Mutating a nanobody against a Pseudonocardia DUF6924 protein

Target, a DUF6924 domain-containing protein from Pseudonocardia: MEFPATRRCPLVRTASDTGEGPWNELLGIITPAVFDVVTEDLFGDWPVDRVVAFALEDGVAERHPLLFVVDERTLTDHGFPVVAADLRDEPGRTLRIAAIQLWSVGTDVPHGAVEFAAYADQAQLQPDRVFRGFG

Starting binder, a 120-residue nanobody: DVQLVESGGGLVQAGGSLGLSCAASGTIINIFKVGWYRQAPGKQREMVATSFSNGLINYADSAKGRFTISRDNAKNTVYLQMNSLKPEDTAVYYCNYYTFDEDGDIDAYWGQGTQVTVSS

A model of the two together, with the target as the first chain:
């Protein structure tokens, strides 16, 4: 199995138990997207760490500095906390980012405006460890 | 080739105000994000304020309540109003725009920067 090729940073879904309603609501928040949604159902029920490790092993970092993962927590928790994984600076480091903020990390990190660590460090200061903004 | 040009920087006393502007030298379409970033000597670049076409506005903690990002589409210009300035705001300020191109890919445009110096 190969990690699907995308033009922009990939977003994959691992959530298999949640219905289409929360998924469609998430898509409405993040569209137009600054990443590519992988439509192939390849990662159902994979732990996030396994998806990230596979992407790194399969060379996704050669094309993309970030990977996004939508898991069950994303689709069930307030604010749709999407996993963002750093593939470039600290490969394998992850953060949870509220869906409304996804355009922020998805533009600033690939284009070098703000480092992934700035987002991840800010998220770690939050009680639920979800990035909801710099402040 | 489109260029962004910042203006409005300068020297100001602590507690003072400055208005920065950023104008594009050509036509930019499909803008979905505009922003101001700053870099002080020896520090990494940080976000100050960003405005997205989906209605989201982000401010850094250090800017919140003092700085306001705004945009004039007719003039193709983005602004940063900075009030209650502190010496810690001393930095080179950069604007940027992000666009979707015709293929849906993202292009980023950066200015060369304008110096803001806040004396105590």
């Amino acid at each position: 199995m190969e990690f699907p090729a995308t033009r922009r940073c990939p977003l994959v879904r691992t959530a298999s138990d949640t219905g289409e309603g929360p998924w469609n609501e998430l898509l409405g928040i993040i569209t137009p997207a600054v990443f590519d949604v992988v439509t192939e159902d390849l990662f159902g029920d994979w732990p996030v760490d396994r998806v990230v490790a596979f992407a790194l092993e399969d060379g996704v970092a050669e094309r993309h500095p970030l990977l996004f993962v939508v898991d069950e927590r994303t689709l069930t928790d307030h604010g749709f906390p999407v996993v963002a994984a750093d593939l470039r600076d600290e490969p394998g480091r992850t953060l949870r980012i509220a869906a409304i903020q996804l355009w922020s990390v998805g533009t600033d990190v690939p284009h070098g405006a703000v480092e992934f660590a700035a987002y991840a460090d800010q998220a770690q200061l939050q009680p639920d460890r979800v990035f909801r903004g710099f402040g | 080739d489109v260029q962004l040009v910042e203006s409005g920087g300068g020297l100001v006393q602590a507690g003072g105000s400055l208005g920065l502007s950023c104008a594009a030298s050509g036509t930019i379409i499909n803008i979905f994000k505009v922003g101001w970033y700053r870099q002080a000597p020896g520090k990494q670049r940080e976000m100050v304020a960003t405005s997205f076409s989906n209605g989201l506005i982000n401010y850094a903690d250090s800017a919140k309540g003092r700085f306001t990002i705004s945009r004039d589409n007719a003039k193709n210009t983005v602004y940063l109003q900075m009030n209650s300035l502190k010496p810690e705001d001393t930095a080179v300020y950069y604007c940027n725009y992000y666009t979707f191109d015709e293929d849906g890919d993202i292009d980023a445009y950066w200015g060369q920067g304008t110096q803001v110096t806040v004396s105590s």

The site on the target comprised a helical stretch around Q101, W103, S104, T107 and D108, and loops bearing R7, R8, A33, V34, H111 to E115, F134 and G135. The binder's CDR1 and CDR2 faced the helical stretch, CDR3 reached toward R7, V34 and H111, and the framework lay against A113 and F134. Numbering runs sequentially along each chain, with no antibody scheme.

All structures and binding changes here were predicted by computer, and none was measured in the lab. Each mutant was built on the current lead, the best binder up to that point, and compared with it.

Mutant 1. L56->F with N58->V in the binder was expected to lower affinity for the target. Both CDR2 residues had touched target Q101, L56 by packing and N58 through a hydrogen bond, and neither replacement kept a steady contact. Valine has no polar side-chain group to offer a glutamine, which may explain part of the decline. The starting binder remained the lead.

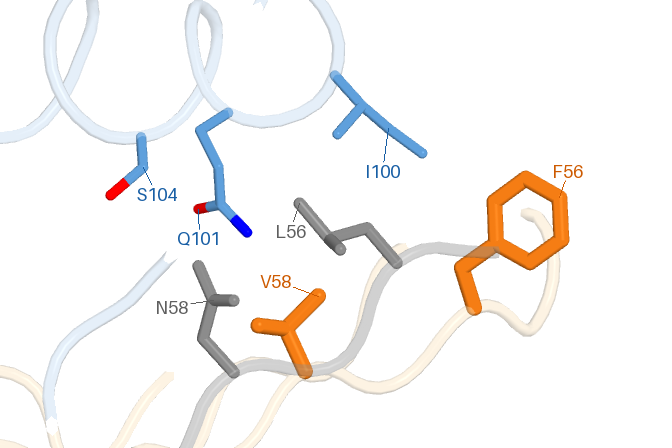
Binder mutations L56->F and N58->V near target I100, Q101 and S104, with old side chains gray, new ones orange and target residues blue. These views use one predicted model apiece and draw its polar contacts as dashes; the text goes by what most predictions agree on, which may be fewer bonds.

Mutant 2. The Y98->F and T99->L mutations boosted predicted affinity. In CDR3, F98 packed against target T107 and H111 just as the tyrosine had, while position 99 made no steady contact in either form. Shedding a hydroxyl may have suited this packed position, but the contacts showed no cause for the gain. Both mutations were carried forward.

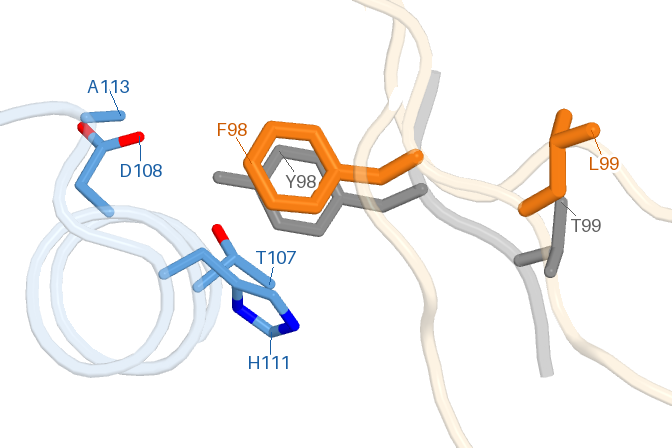
Y98->F and T99->L beside target T107, D108, H111 and A113.

Mutant 3. For S53->K, N58->D and D107->E, the prediction was a decline in affinity from the current lead. Binder D58 only grazed target Q101 and G133, losing the asparagine's hydrogen bond, perhaps because aspartate can accept such bonds but not donate them. K53 lost a faint contact with target W103, and E107 stayed on the fringe of target H111. The mutant was dropped.

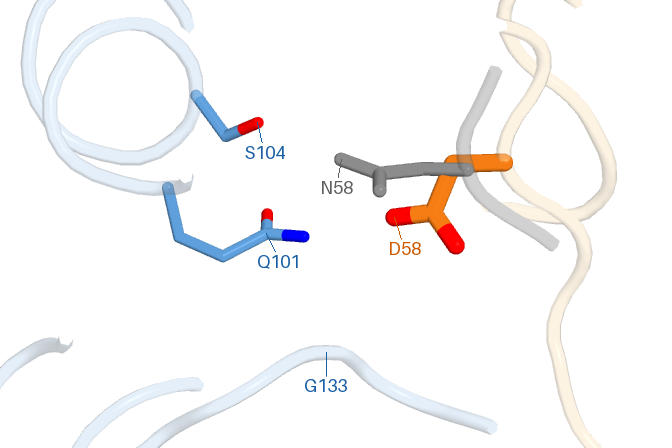
N58->D near target Q101, S104 and G133.

Mutant 4. Predicted affinity following N54->Q and I106->Y turned out essentially unchanged. Binder Q54 still rested on target W103. In CDR3, Y106 kept packing on target H111, but exchanged target V34 for R8 and lost a backbone hydrogen bond to H111. The larger side chains seemed to be accommodated without benefit, and the lead stood.

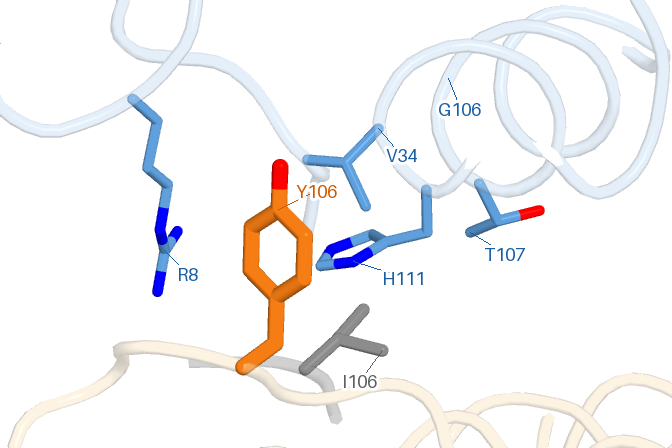
I106->Y among target R8, V34, G106, T107 and H111.

Mutant 5. N54->G, Y59->N and I106->G in the binder were expected to raise affinity. The glycines gave up packing on target W103, V34 and H111, although G106 kept the backbone hydrogen bond to H111. Position 59 only brushed target F134, before and after. Elsewhere, binder F32 gained packing on target A33 and K33 on target T107, while N58 bonded to target S104. Removing bulk may have let these neighbors settle closer. All three mutations entered the lead.

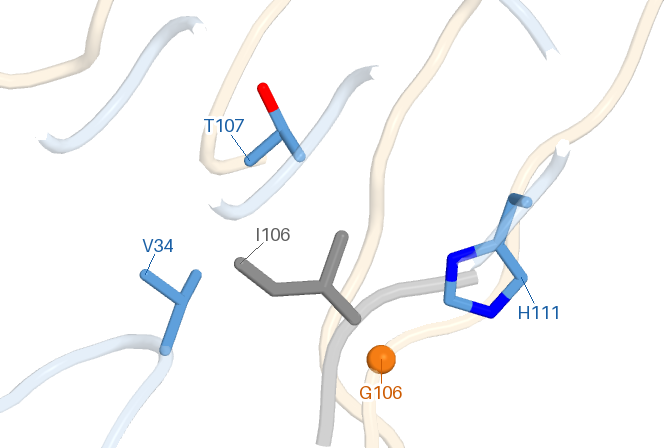
I106->G beside target V34, T107 and H111.

Mutant 6. The F52->Y and G54->N mutations boosted modelled affinity. Binder Y52 kept its ring against target W103 and added a hydrogen bond to the backbone of target S104, a plausible benefit of the new hydroxyl. The restored N54 packed on W103 again, so the previous gain may not have depended on G54. Although binder N58 and G104 lost hydrogen bonds to target S104 and R8, respectively, this mutant became the lead.

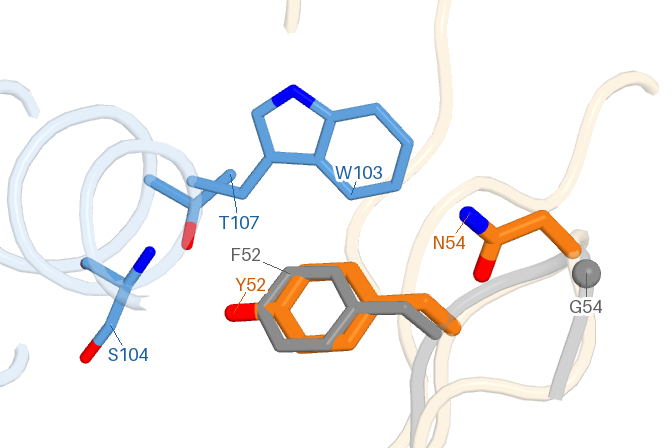
F52->Y and G54->N beside target W103, S104 and T107.

Mutant 7. With Y52->D and D107->N, the prediction was a steep decline in affinity. Binder D52 still touched target W103 but lost the bond to S104, and a small charged group is probably a poor substitute for a ring against tryptophan. N107 lost a marginal contact with target H111. Farther away, framework R45 lost its bonds to the backbone of target G112 and A113. Neither mutation was kept.

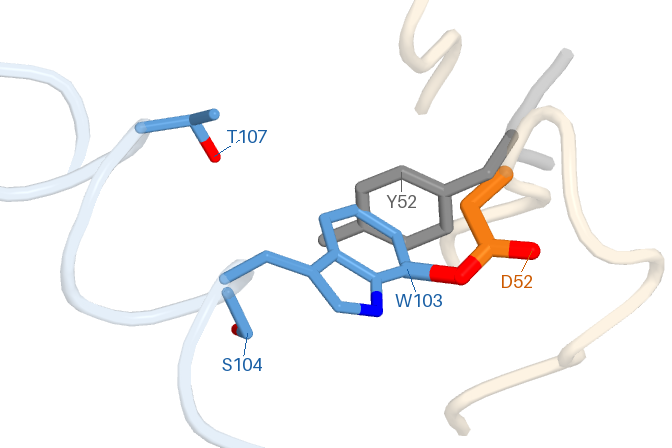
Y52->D near target W103, S104 and T107.

Mutant 8. Computed affinity following N58->Q and F98->L turned out much lower. The longer amide of binder Q58 bonded to the backbone of target I100 instead of to Q101. L98 still packed on target T107 and H111, though leucine lacks a flat aromatic face, and binder K33 stopped packing on T107. Either mutation could have been responsible, and both were discarded.

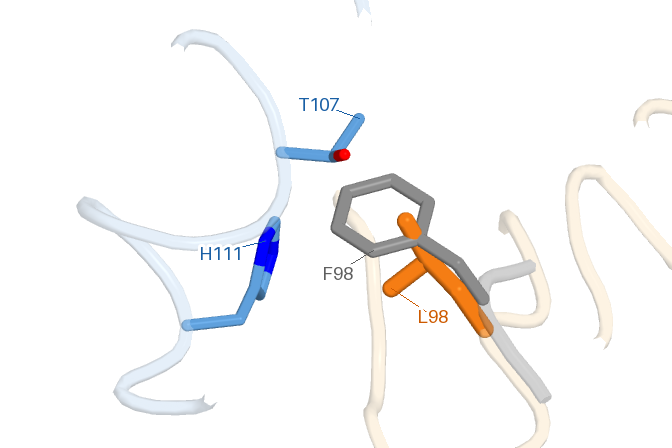
F98->L against target T107 and H111.

Mutant 9. D105->E with D107->Y in the binder was expected to lower affinity. Despite keeping the charge, E105 lost the aspartate's salt bridge to target R7. Y107 made no steady contact, and binder K33 again lost its packing on target T107. This pair alone could not show whether the salt bridge mattered. The lead was retained.

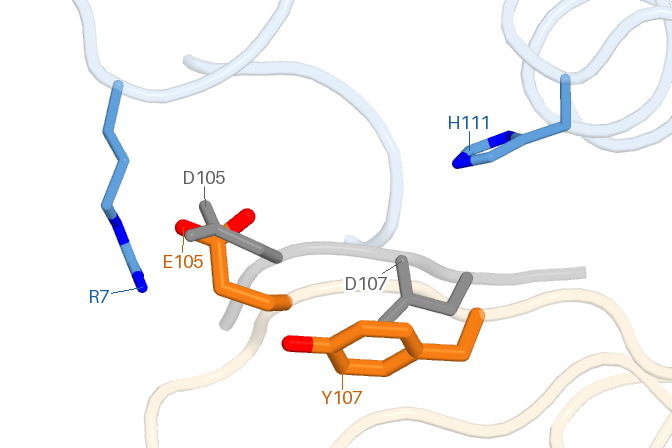
D105->E and D107->Y near target R7 and H111.

Mutant 10. The D103->W, G104->F and D107->S mutations compromised predicted affinity. The two CDR3 rings found little to pack on: W103 of the binder merely kept the backbone hydrogen bond to target R7, and F104 skimmed target R8. S107 lost the faint contact with target H111. Replacing glycine may have constrained the loop, but the contacts gave no clear explanation. None was adopted.

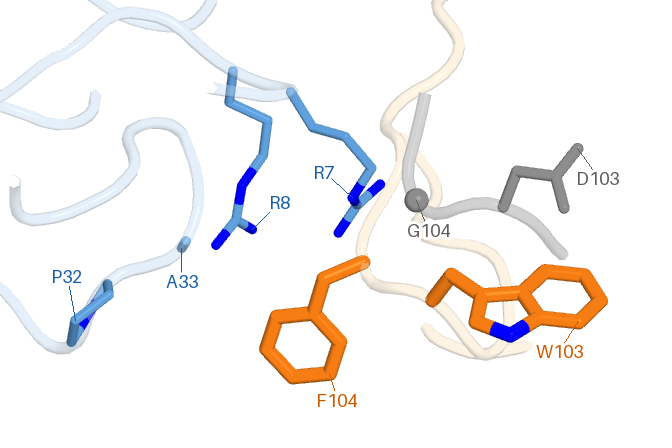
D103->W and G104->F near target R7, R8, P32 and A33.

Mutant 11. For L56->R, N58->V and D105->G, modelled affinity fell far below that of the current lead. Binder R56 reached the backbone of target I29 and packed on target W103. However, V58 lost the bond to target Q101, G105 lost the salt bridge to target R7, and framework D61 stopped packing on target F134 and G135. The arginine's new contacts apparently could not compensate, and the mutant was set aside.

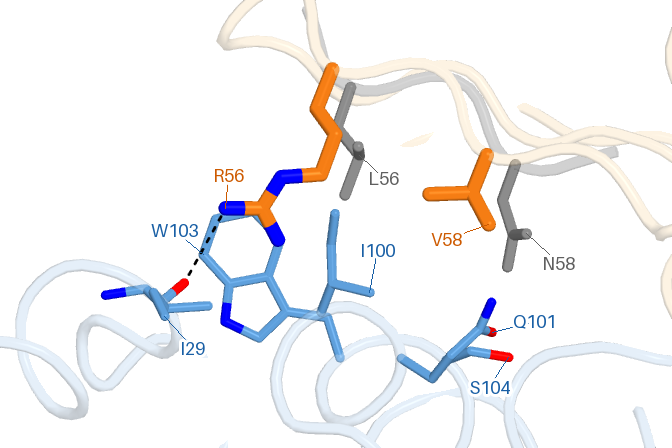
L56->R and N58->V near target I29, I100, Q101, W103 and S104.

Mutant 12. Predicted affinity following D103->N and D105->E turned out about the same. Both CDR3 residues now made only glancing contact with target R7, having lost a backbone hydrogen bond and the salt bridge, respectively. These links therefore looked dispensable, which pointed toward D107->Y as the likelier problem in mutant 9. The lead did not change.

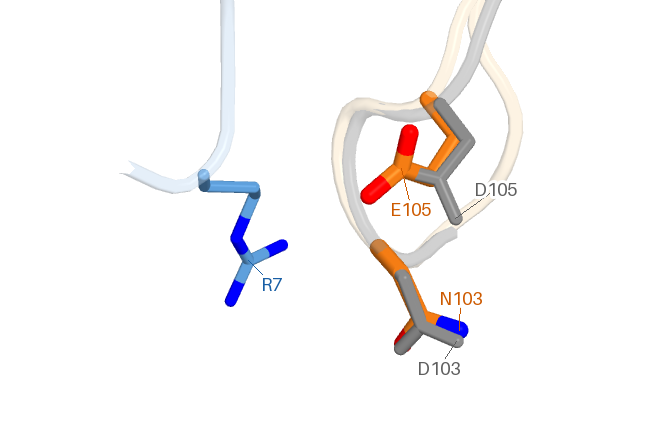
D103->N and D105->E beside target R7.

Mutant 13. K33->N, Y52->S and F100->Y in the binder were expected to lower affinity sharply. In CDR1, K33 had hydrogen-bonded to target T107 and formed a salt bridge with target D108, whereas the short, neutral N33 only packed on target W103. S52 lost the bond to target S104. Y100 gained one to the backbone of target A33 but left V34. Losing both anchors on the helical stretch probably outweighed that gain, and the mutant was dropped.

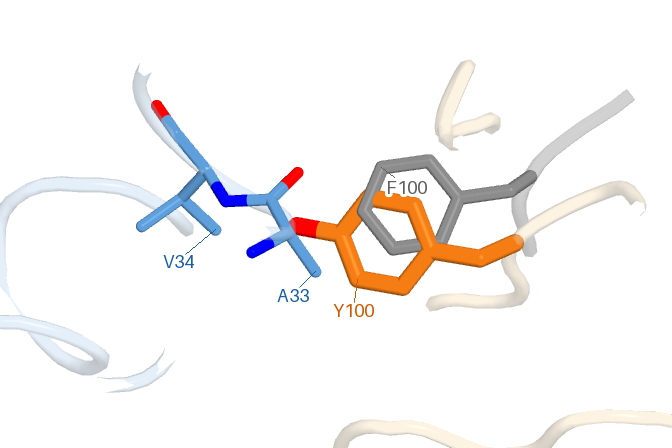
F100->Y beside target A33 and V34.

Mutant 14. The D103->L and D105->Y mutations spared predicted affinity. Binder L103 kept the backbone hydrogen bond to target R7, which needs no particular side chain, and Y105 packed against that arginine in place of the salt bridge. This edge of the site again seemed tolerant, even of losing two negative charges. With no gain, the lead stayed.

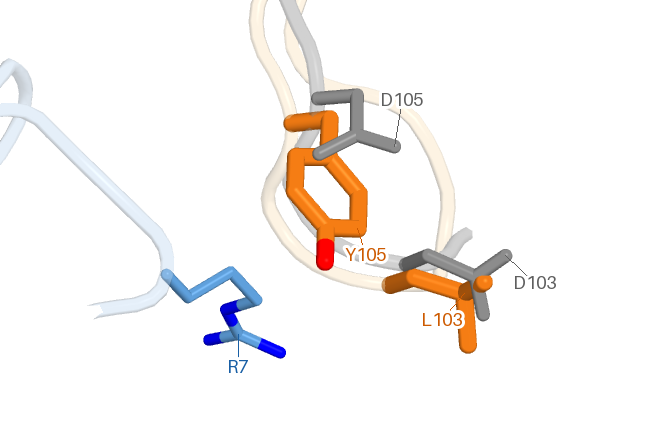
D103->L and D105->Y beside target R7.

Mutant 15. With K33->R and E102->G, the prediction was a large decline in affinity. Binder R33 kept the salt bridge to target D108 and the packing on target T107, but lost the hydrogen bond to T107. Positive charge alone may not suffice here, since arginine's broad, flat tip fits differently from lysine's compact one. Position 102 had no steady contact either way, though glycine could have loosened CDR3. Both mutations were rejected.

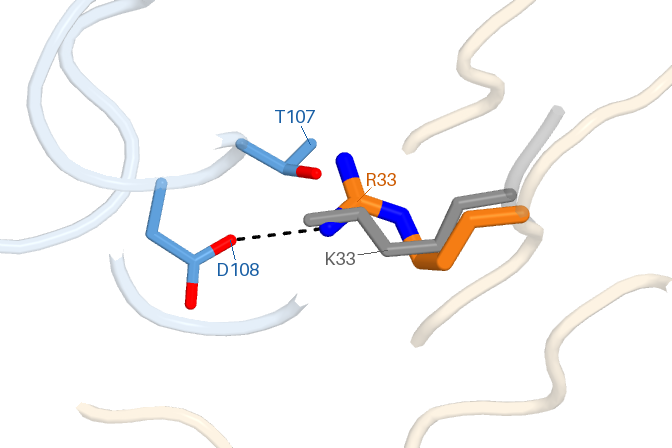
K33->R beside target T107 and D108.

Mutant 16. Modelled affinity following F32->R and D105->E turned out far lower. In CDR1, F32 had spanned target A33, V34, W103 and T107, while R32 reached only W103. Neighboring K33 also lost its hydrogen bond to target T107. E105 again gave up the salt bridge to target R7, but that had been tolerated in mutant 12, so placing a charge in this largely hydrophobic patch was the likelier cause. The lead was kept.

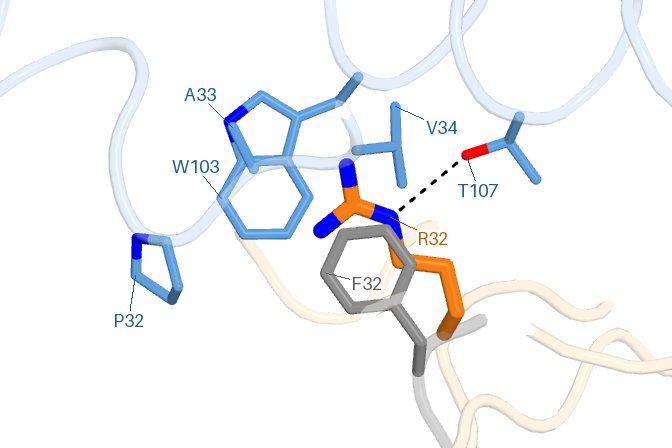
F32->R among target P32, A33, V34, W103 and T107.

Mutant 17. K33->W, N58->D and F100->W in the binder were expected to lower affinity greatly. No reliable binding arrangement emerged, so the new contacts could not be read. The replaced residues had engaged target T107 and D108, Q101, and A33 and V34, respectively, and disturbing all three areas at once may have been too much. The mutant was discarded.

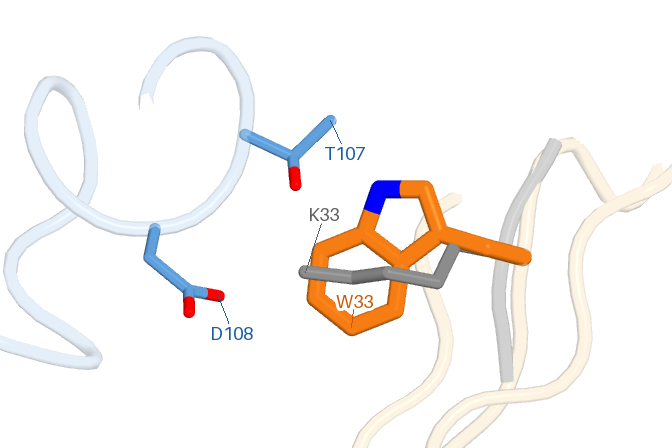
K33->W near target T107 and D108, with the mutant laid onto the current lead's pose.

Mutant 18. The L56->F and G106->E mutations boosted predicted affinity. Binder E106 hydrogen-bonded to target H111 through its side chain, where glycine had used its backbone, and a carboxylate is a natural partner for histidine. Binder G104 also regained its backbone bond to target R8. F56 only brushed target I100 and Q101, making E106 the more plausible contributor, though neither was tested alone. Both were carried forward.

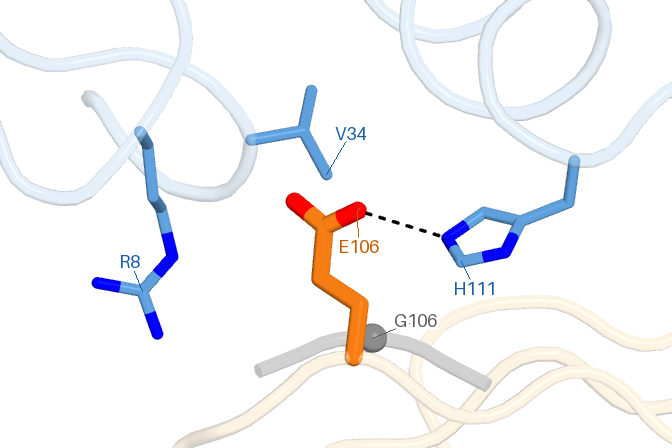
G106->E near target R8, V34 and H111.

Mutant 18 was the best design overall, with a confidently modelled interface and a predicted affinity far above that of the starting binder. Its net mutations were F52->Y, L56->F, Y59->N, Y98->F, T99->L and I106->E.

Final binder: DVQLVESGGGLVQAGGSLGLSCAASGTIINIFKVGWYRQAPGKQREMVATSYSNGFINNADSAKGRFTISRDNAKNTVYLQMNSLKPEDTAVYYCNYFLFDEDGDEDAYWGQGTQVTVSS

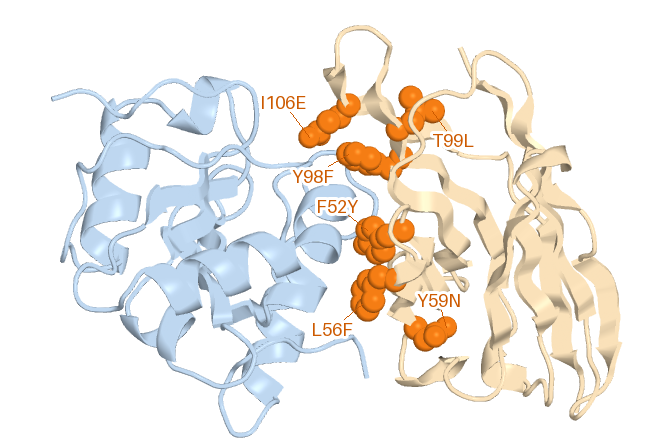
The whole final complex, with the target pale blue, the binder pale orange and side chains that differ from the start as orange spheres.

Because mutations always came in groups, the preferences at single positions are inferences. The predictions favored aromatic rings at the center of the interface: binder F32 across target A33, V34, W103 and T107, F98 against target T107 and H111, and F100 by target V34. They also favored polar groups of the right reach: binder K33 for target T107 and D108, Y52 for the target S104 backbone while packing on W103, N58 for target Q101, and E106 for target H111. Framework Y37, R45, M47, D61 and W110, never mutated, supplied further contacts around target D108, A113 and F134.

Binder positions 103 and 105, facing target R7, tolerated varied side chains, and position 54 needed no single residue type. The predictions argued against a charge at binder position 32, a small residue at 52, and any of the replacements tried for K33 or N58, even the conservative ones. Every mutant that altered binder D107 also fared worse, so it seemed best left alone, although its faint contact with the target did not explain why.